The binder covers a largely hydrophobic patch of helices, loops and a short stretch of strand on an ABC transporter-related protein from Halanaerobiales. Leucines, tyrosines, an isoleucine and a phenylalanine make up much of this surface, with basic side chains alongside them.

The target sequence, which may be one domain of the full protein, is: MANIIEIKNLKKIINNKLILKGVSLNIPQGSIFGLIGPNGAGKTTLIRHLLGLYKPTEGQILIMSNSERHIKNKIGFMLHATGLYPVLTCYQNLDLYATIYNLNNSEKKINNILKTVGLLNRKNDRVAELSKGMKQKLVLARALLHEPEILILDEPTVGLEIEMKVWFRNFIKTFVDDKLRTVIISSHELSELEKICTHVAIIRDGMIVKQYRKNELPTDVSLEDLYLKSGGEMS

The binder is a nanobody (VHH), and its starting sequence is: QVQLQESGGGLVQAGGSLRLSCKASGIILSQYDTTWYRQAPGKERELVALIKWFGGTATVDSVKGRFTISRDNVQNTVYLEMNNLKPEDTAVYYCNAMSSVFNSEYWGQGTQVTVSS

Predicted complex (target, then binder):
Amino acid sequence: MANIIEIKNLKKIINNKLILKGVSLNIPQGSIFGLIGPNGAGKTTLIRHLLGLYKPTEGQILIMSNSERHIKNKIGFMLHATGLYPVLTCYQNLDLYATIYNLNNSEKKINNILKTVGLLNRKNDRVAELSKGMKQKLVLARALLHEPEILILDEPTVGLEIEMKVWFRNFIKTFVDDKLRTVIISSHELSELEKICTHVAIIRDGMIVKQYRKNELPTDVSLEDLYLKSGGEMS
Amino acid sequence: QVQLQESGGGLVQAGGSLRLSCKASGIILSQYDTTWYRQAPGKERELVALIKWFGGTATVDSVKGRFTISRDNVQNTVYLEMNNLKPEDTAVYYCNAMSSVFNSEYWGQGTQVTVSS
């Protein structure tokens, strides 16, 4: 089983504080990989490194089994804030990204991804007029427009209605089913992660303290149990 | 305090060139998406060009091929190179920095560009 992301002894100093203290982690291709831990543990800092926003102080990150730097076309992401342009329409927001990724046949691709997330009938609506759930669907469409192999999701369902959470879980499972795609999810909602994750890592105080394959756990052991046994305070 | 300071505006004849600068203090622009907007009197503010934190750029069709956006990470400054200027480009140009990661957005005060025919 190949690892699509390999993190080797990653250290990061920010404002003279060691935030990541030597993180090593392998993310298998085709996995739905859950990253859990308390606020301040280093989850967001780690995600920023995977996105290329931060550069390591020490250590390295290998994506797709090499150190290629053209990873932006391989990664889609949904982050804490939407980053949408409210004065532009749904179509216009995606068209900016089609330009950024230099996509061919952009009109067809934009219409197709809007249909996939259920927003085709709203393509000409301004983003400012969308509900929170609709904005999240548009951000997901944006993340997928360039057909990434890796999808990174930072708290993607926080504040959403249960119907949207169900839609999202089903979408993520479909996205991964072809085994060529990988999802990394951070979430505080351990019960939601438990429904979809294949692998989990627990991060505390800038260190990975535990890693599990979900299918190797006893059926009566929950992610919450594992988190609490690791000294967790998320409950 | 976070500040974005635009400079480089002025009066120019049609066909001329200007280079706008947006220098930031209090944030690191390579961690932000930086966008140039413009607003002519009596009109809505419109997006002109943007540069993403990872370096990808886009411009709107009306300025494509004439305007180029770039970033100098050492100087913490984003530039808008404006060539073959037209009277229709006359506006106040605003720098915007936005981050979905930091959940923050900042605006500059604007710089006037006037293109005479």

The structures and outcomes described here all come from a model, so they are plausible predictions that no measurement has confirmed. Residues are numbered sequentially along each chain, without an antibody numbering scheme. Each step makes a substitution in the parent, the best design so far, and is judged against it. Only a substitution that improves on the parent is carried forward.

The first step is Gln31Leu in CDR1, where the glutamine rests against the target's Leu53. Computed binding goes down. The new leucine meets the same residue, so the contacts do not explain the loss, though a polar side chain may be better suited to a position that could be partly exposed to water.

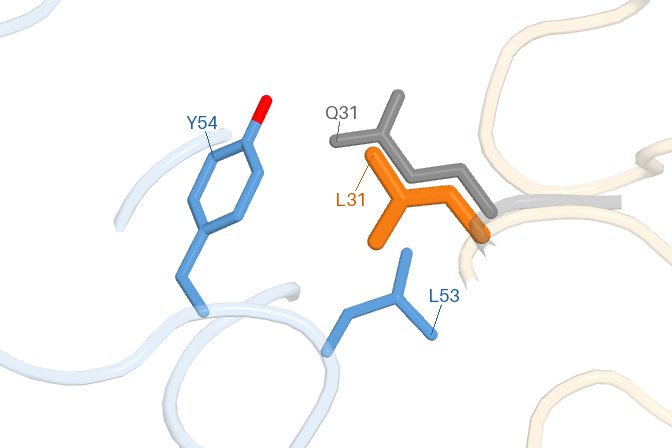
Gln31Leu beside target Leu53 and Tyr54, with the old side chain in gray, the new one in orange and the target's residues in blue. Throughout, dashed lines are the polar contacts of just the one model drawn; only those that persist from model to model count as bonds in the text.

Asp33Val replaces a CDR1 aspartate that only grazes the target's Tyr85. The modelled interaction gets far weaker, and the model can no longer place the binder with confidence. With so little direct contact, the aspartate may matter for the shape of the binder's own loops, which a branched, nonpolar valine could disturb.

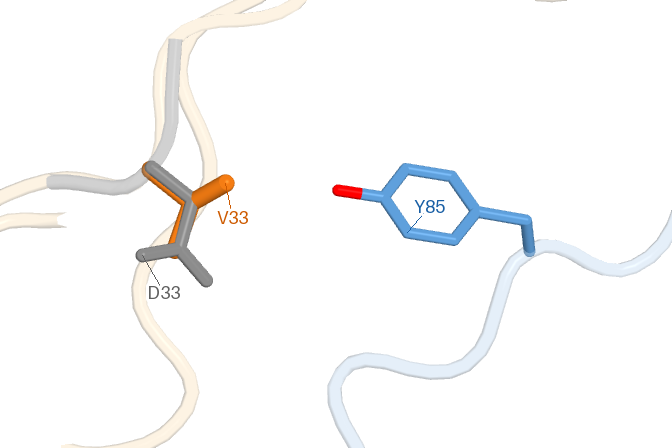
Asp33Val, shown with target Tyr85.

Ser30Ala removes a hydroxyl from CDR1, at a serine in marginal contact with the target's Leu53. Computed binding is essentially unchanged, and the parent keeps its serine. Alanine brushes Leu53 just as lightly, suggesting that the hydroxyl contributes little.

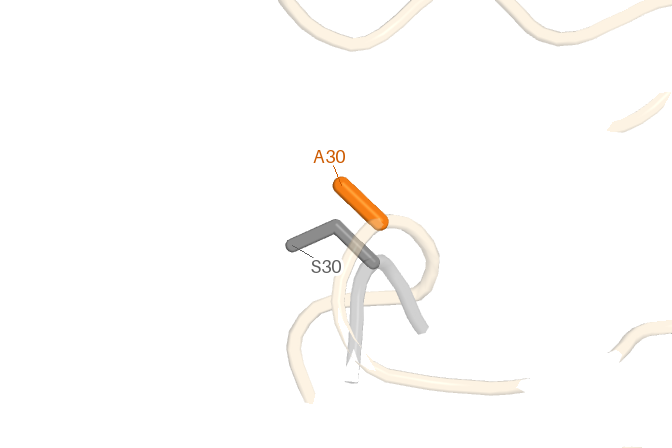
Ser30Ala, with no target residue close enough to be drawn.

In CDR3, Phe102Tyr adds a hydroxyl to a ring that lies against the target's Arg48. The modelled interaction gets stronger, and this design becomes the parent. The tyrosine forms a hydrogen bond with the target's Tyr54, the likely source of the gain: the side chain stays aromatic while acquiring a polar tip that has a partner within reach.

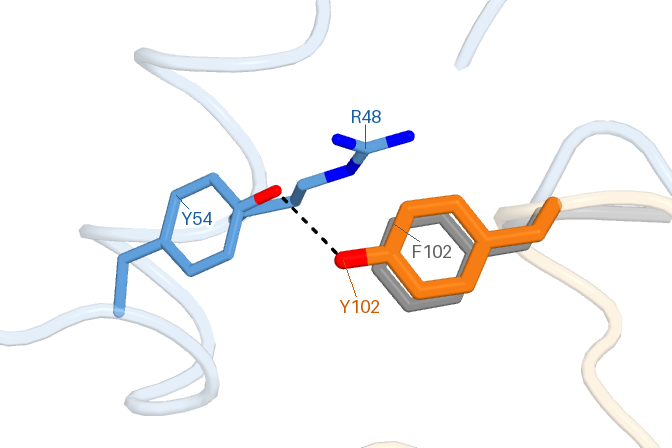
Phe102Tyr, shown with target Arg48 and Tyr54.

Ala58Gly removes a CDR2 methyl group that sits against the target's helical residues Leu96 and Thr99. Computed binding drops sharply. Glycine makes only faint contact with Leu96, Thr99 and Ile100. The methyl probably fills a small space against the helix, and glycine's freer backbone may also loosen this part of the binder.

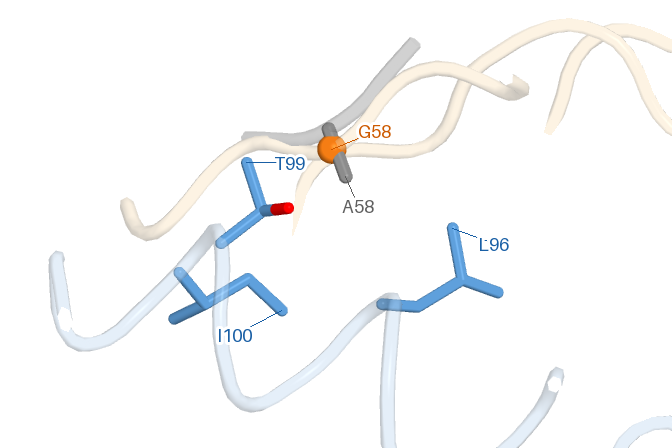
Ala58Gly, shown with target Leu96, Thr99 and Ile100.

Phe54Met changes a CDR2 ring that contacts the target's Lys72, Phe77 and Ile100. The result is a much weaker modelled interaction. Methionine still reaches Lys72 and Phe77 but loses Ile100, and elsewhere the binder's Thr35 and Ala58 lose contact with the target's Tyr85 and Thr99, respectively. A broad, rigid ring seems to span this site and seat the neighboring residues in a way that a flexible chain cannot.

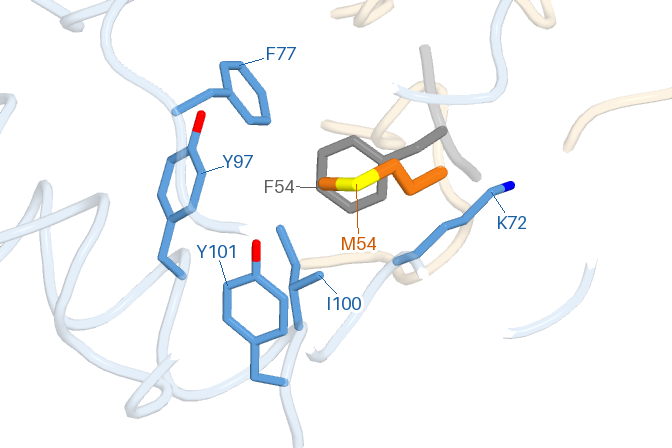
Phe54Met among target Lys72, Phe77, Tyr97, Ile100 and Tyr101.

Leu50Phe enlarges a CDR2 side chain lodged against the target's Tyr85 and Leu96. Computed binding goes down steeply. Phenylalanine keeps both partners and adds Ile100, but the hydrogen bond from binder Tyr102 to target Tyr54 disappears. The larger ring may shift the whole binder, so that an extra contact in one loop comes at the expense of another.

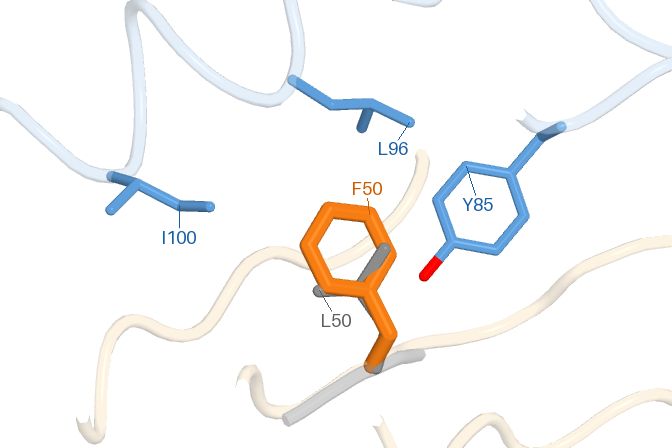
Leu50Phe, shown with target Tyr85, Leu96 and Ile100.

Gly56Arg puts a long, charged side chain on a CDR2 glycine that just skims the target's Ile100. The modelled interaction weakens. Arginine lies along Ile100 and hydrogen bonds to the target's Asn73, while binder Trp53 gains contact with target Lys72, and binder Ala58 with Ile100. Against that, binder Thr35 comes away from target Tyr85, and binder Phe54 from target Phe77. The rearrangement, or the cost of bringing positive charge near Lys72, may outweigh the new contacts.

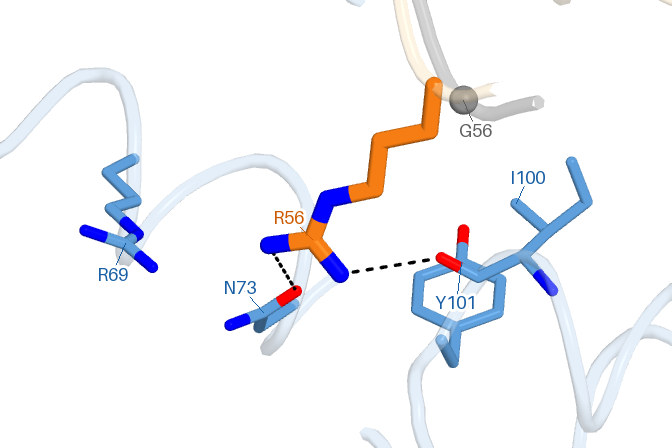
Gly56Arg, shown with target Arg69, Asn73, Ile100 and Tyr101.

Lys52Arg alters a CDR2 lysine that hydrogen bonds to the target's Tyr97, lies against Tyr97 and Ile100, and sits near the like charge of target Arg142. There is a large fall in computed binding. Arginine stays against Tyr97 and Ile100 but makes no hydrogen bond, and binder Phe54 loses target Phe77. The bulkier charged group probably fits poorly among these mostly nonpolar neighbors.

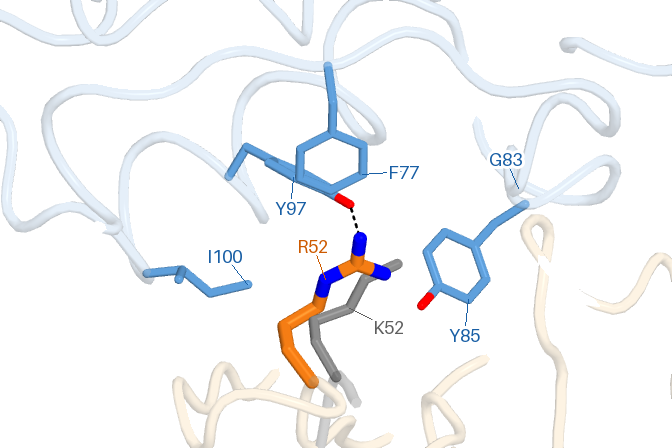
Lys52Arg among target Phe77, Gly83, Tyr85, Tyr97 and Ile100.

Trp53Tyr exchanges aromatic side chains in CDR2, where tryptophan covers the target's Leu51, Leu53 and Phe77. Computed binding declines. Tyrosine retains these partners and adds a hydrogen bond to the Leu51 backbone. The surrounding fit shifts too: binder Leu47 and Ala58 gain target Leu96 and Ile100, respectively, while binder Gln31 loses Leu53 and binder Phe54 loses Phe77. The wide indole surface appears to be worth more here than the added hydrogen bond.

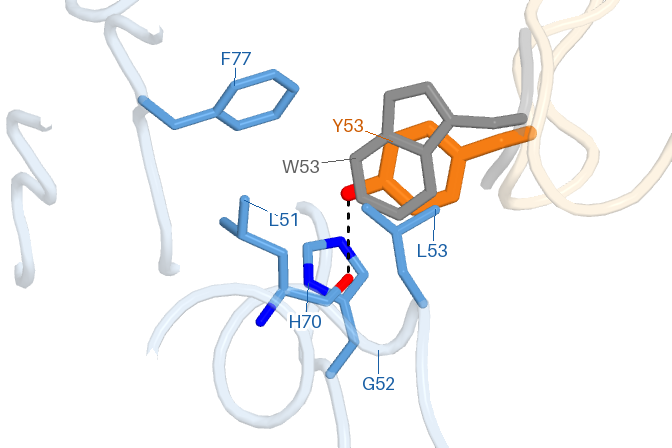
Trp53Tyr among target Leu51, Gly52, Leu53, His70 and Phe77.

Leu50Tyr returns to the binder leucine that meets the target's Tyr85 and Leu96. The modelled interaction becomes far weaker. No reliable bound arrangement emerges, so the new contacts cannot be read. Taken with the phenylalanine result, this suggests that the site has too little room for an aromatic ring.

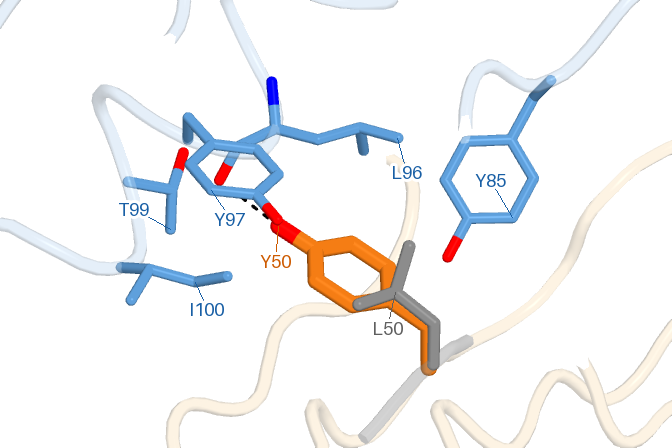
Leu50Tyr, shown with target Tyr85, Leu96, Tyr97, Thr99 and Ile100.

Leu50Met replaces the same leucine, beside target Tyr85 and Leu96, with an unbranched chain. Computed binding goes down, though less than with either ring. Methionine keeps Tyr85 but trades Leu96 for Ile100. Hydrophobicity alone seems insufficient at this position, and leucine's compact, branched shape is probably what fits.

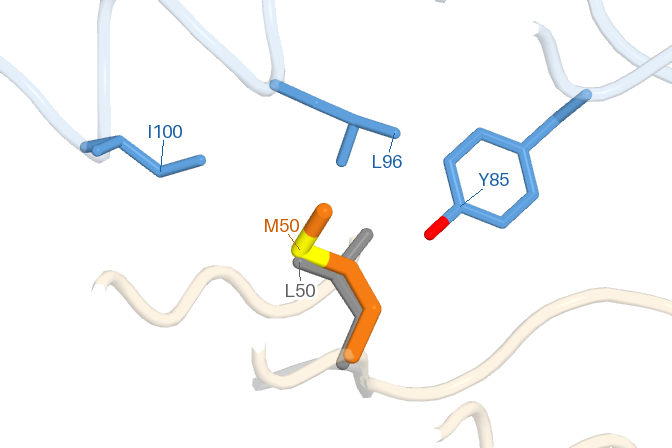
Leu50Met, shown with target Tyr85, Leu96 and Ile100.

Ser100Leu changes a CDR3 serine that touches the target's Leu79 and Ala81 and shares a backbone-to-backbone hydrogen bond with Ala81. The modelled interaction is about as strong as before, so serine stays. Leucine preserves the backbone bond and rests against target Leu53 and Leu79. Nearby, binder Gln31 moves from target Leu53 to Tyr54, and binder Trp53 exchanges its packing against target Leu51 for a hydrogen bond to that residue's backbone. Binder Val101 gains target Thr44, while binder Phe54 loses target Phe77. These gains and losses apparently cancel.

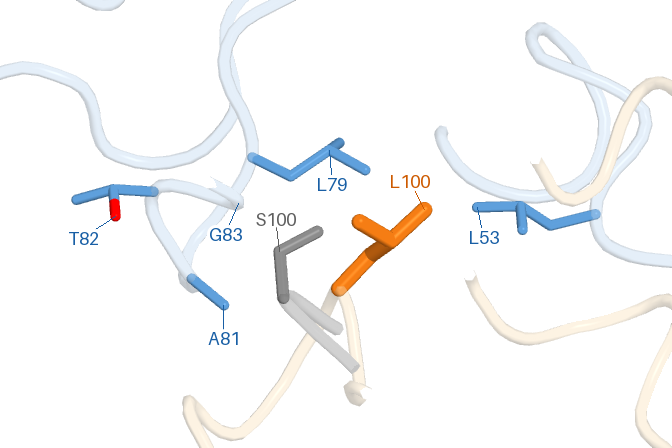
Ser100Leu among target Leu53, Leu79, Ala81, Thr82 and Gly83.

Ser99Asp introduces a negative charge at a CDR3 serine that scarcely reaches the target's Ala81. Computed binding holds roughly level, and the parent is unchanged. Aspartate is just as peripheral. Binder Ser100 loses its packing against Ala81, and binder Val101 loses both its backbone hydrogen bond to target Arg48 and its contact with target Leu53. The contacts do not explain why those losses cost so little.

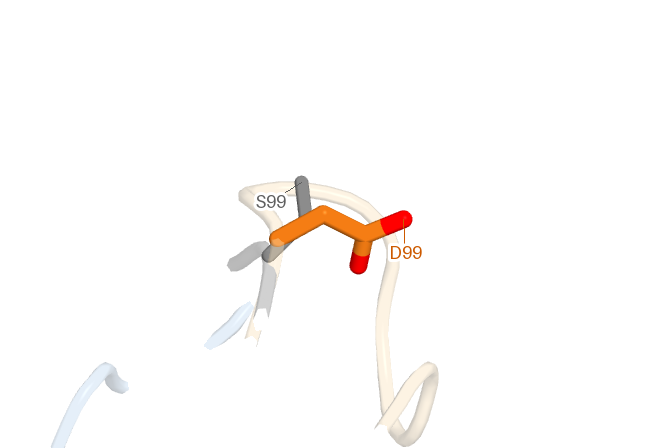
Ser99Asp, with no target residue near enough to be drawn.

Ser30Asp places a negative charge at the CDR1 serine that lightly brushes the target's Leu53. It makes no appreciable difference to computed binding and is not kept. Aspartate has no consistent contact with the target, which agrees with the alanine result in suggesting that this position lies outside the working interface.

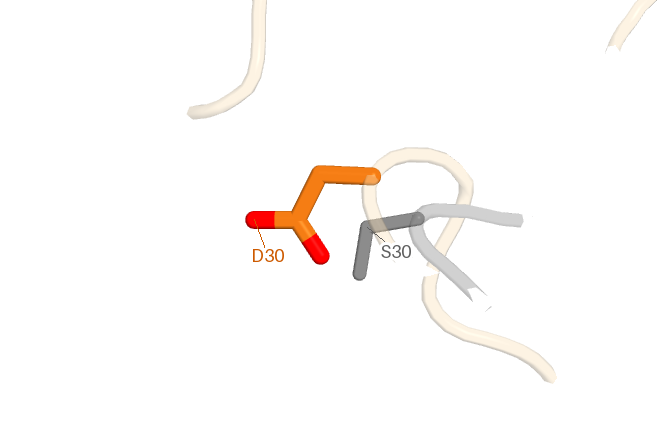
Ser30Asp, with no target residue close enough to appear.

Val101Phe enlarges a CDR3 valine that contacts the target's Arg48 and Leu53 and hydrogen bonds to Arg48 through its backbone. Computed binding goes up, and the substitution joins Phe102Tyr in the parent. Phenylalanine keeps those interactions and extends to target Leu51 and Leu79. Fuller coverage of this leucine cluster probably outweighs what is lost elsewhere: the contact of binder Thr35 with target Tyr85, and the backbone-to-backbone bond of binder Ser100 with target Ala81.

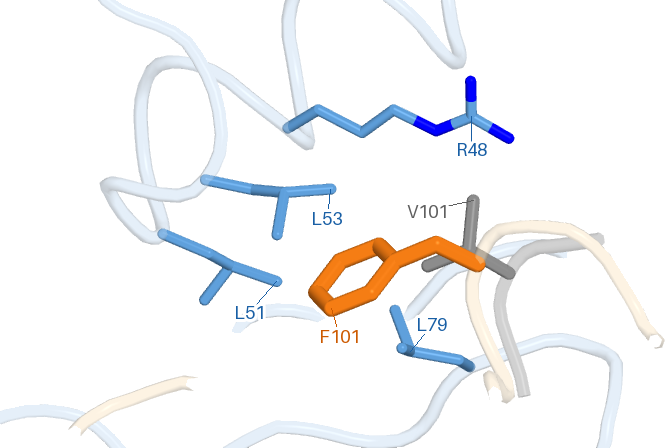
Val101Phe among target Arg48, Leu51, Leu53 and Leu79.

Lys52Leu removes the charge from the CDR2 position where lysine lies against the target's Tyr97 and Ile100 and hydrogen bonds to Tyr97. The modelled interaction strengthens, and the substitution is carried forward. Leucine gives up the hydrogen bond but stays against both residues, probably supplying the nonpolar contact without the cost of partly burying a charge. Arginine also loses this bond, with the opposite outcome, so charge and shape seem to matter more here than the bond does.

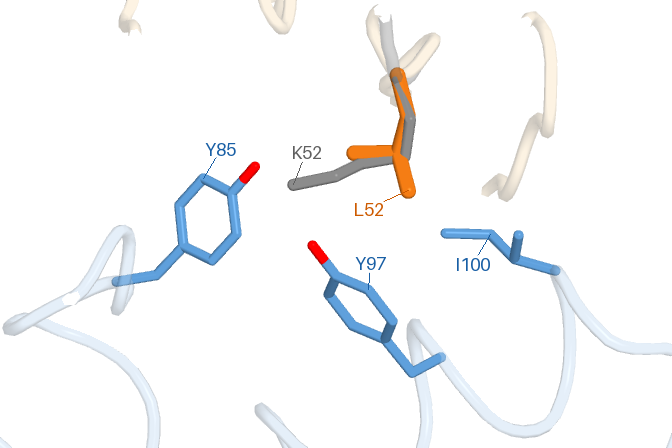
Lys52Leu, shown with target Tyr85, Tyr97 and Ile100.

The best design overall is Lys52Leu/Val101Phe/Phe102Tyr. Its computed binding is far stronger than that of the starting nanobody, and its interface is predicted with confidence.

Its sequence is: QVQLQESGGGLVQAGGSLRLSCKASGIILSQYDTTWYRQAPGKERELVALILWFGGTATVDSVKGRFTISRDNVQNTVYLEMNNLKPEDTAVYYCNAMSSFYNSEYWGQGTQVTVSS

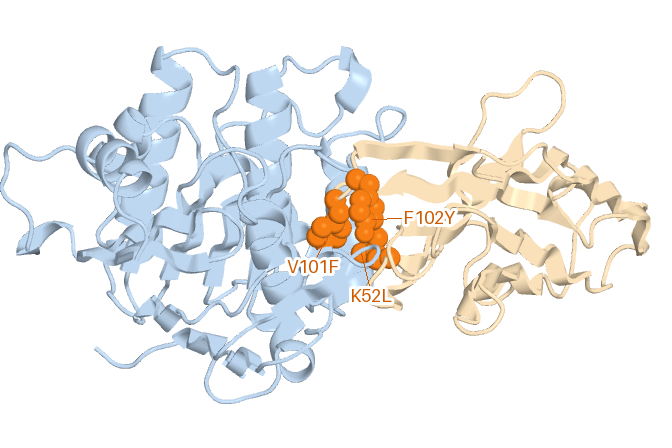
The whole final complex, with the target in pale blue, the binder in pale orange and the side chains of Lys52Leu/Val101Phe/Phe102Tyr as orange spheres.

Against this target, the predictions favor closely fitted nonpolar side chains in CDR2. Over the target's Tyr85 and the helix from Leu96 to Tyr101, that means leucine at binder positions 50 and 52, alanine's methyl at 58, and a phenylalanine ring at 54, which also reaches target Lys72. Binder Trp53 supplies a broad aromatic face for target Leu51, Leu53 and Phe77. The binder's Leu47 and Met98 also contact Tyr85, and its Asn103 meets target Ala81, but their contributions are untested.

In CDR3, the predictions favor phenylalanine at 101, covering the target's Leu51, Leu53 and Leu79, and tyrosine at 102, lying against target Arg48 with a hydrogen bond to Tyr54. In CDR1 they favor keeping Gln31 and especially Asp33, despite its slight contact. Binder positions 30, 99 and 100 tolerate the substitutions tried without benefiting from them.

The changes to avoid, on the computed evidence, are an aromatic ring or methionine at binder position 50, arginine at 52 or 56, smaller side chains at 53, 54 or 58, and the nonpolar replacements tried at 31 and 33. An extra contact or hydrogen bond does not by itself predict a gain. The model favors filling out the target's leucine cluster from CDR3 while preserving a snug, uncharged fit between CDR2 and the helix.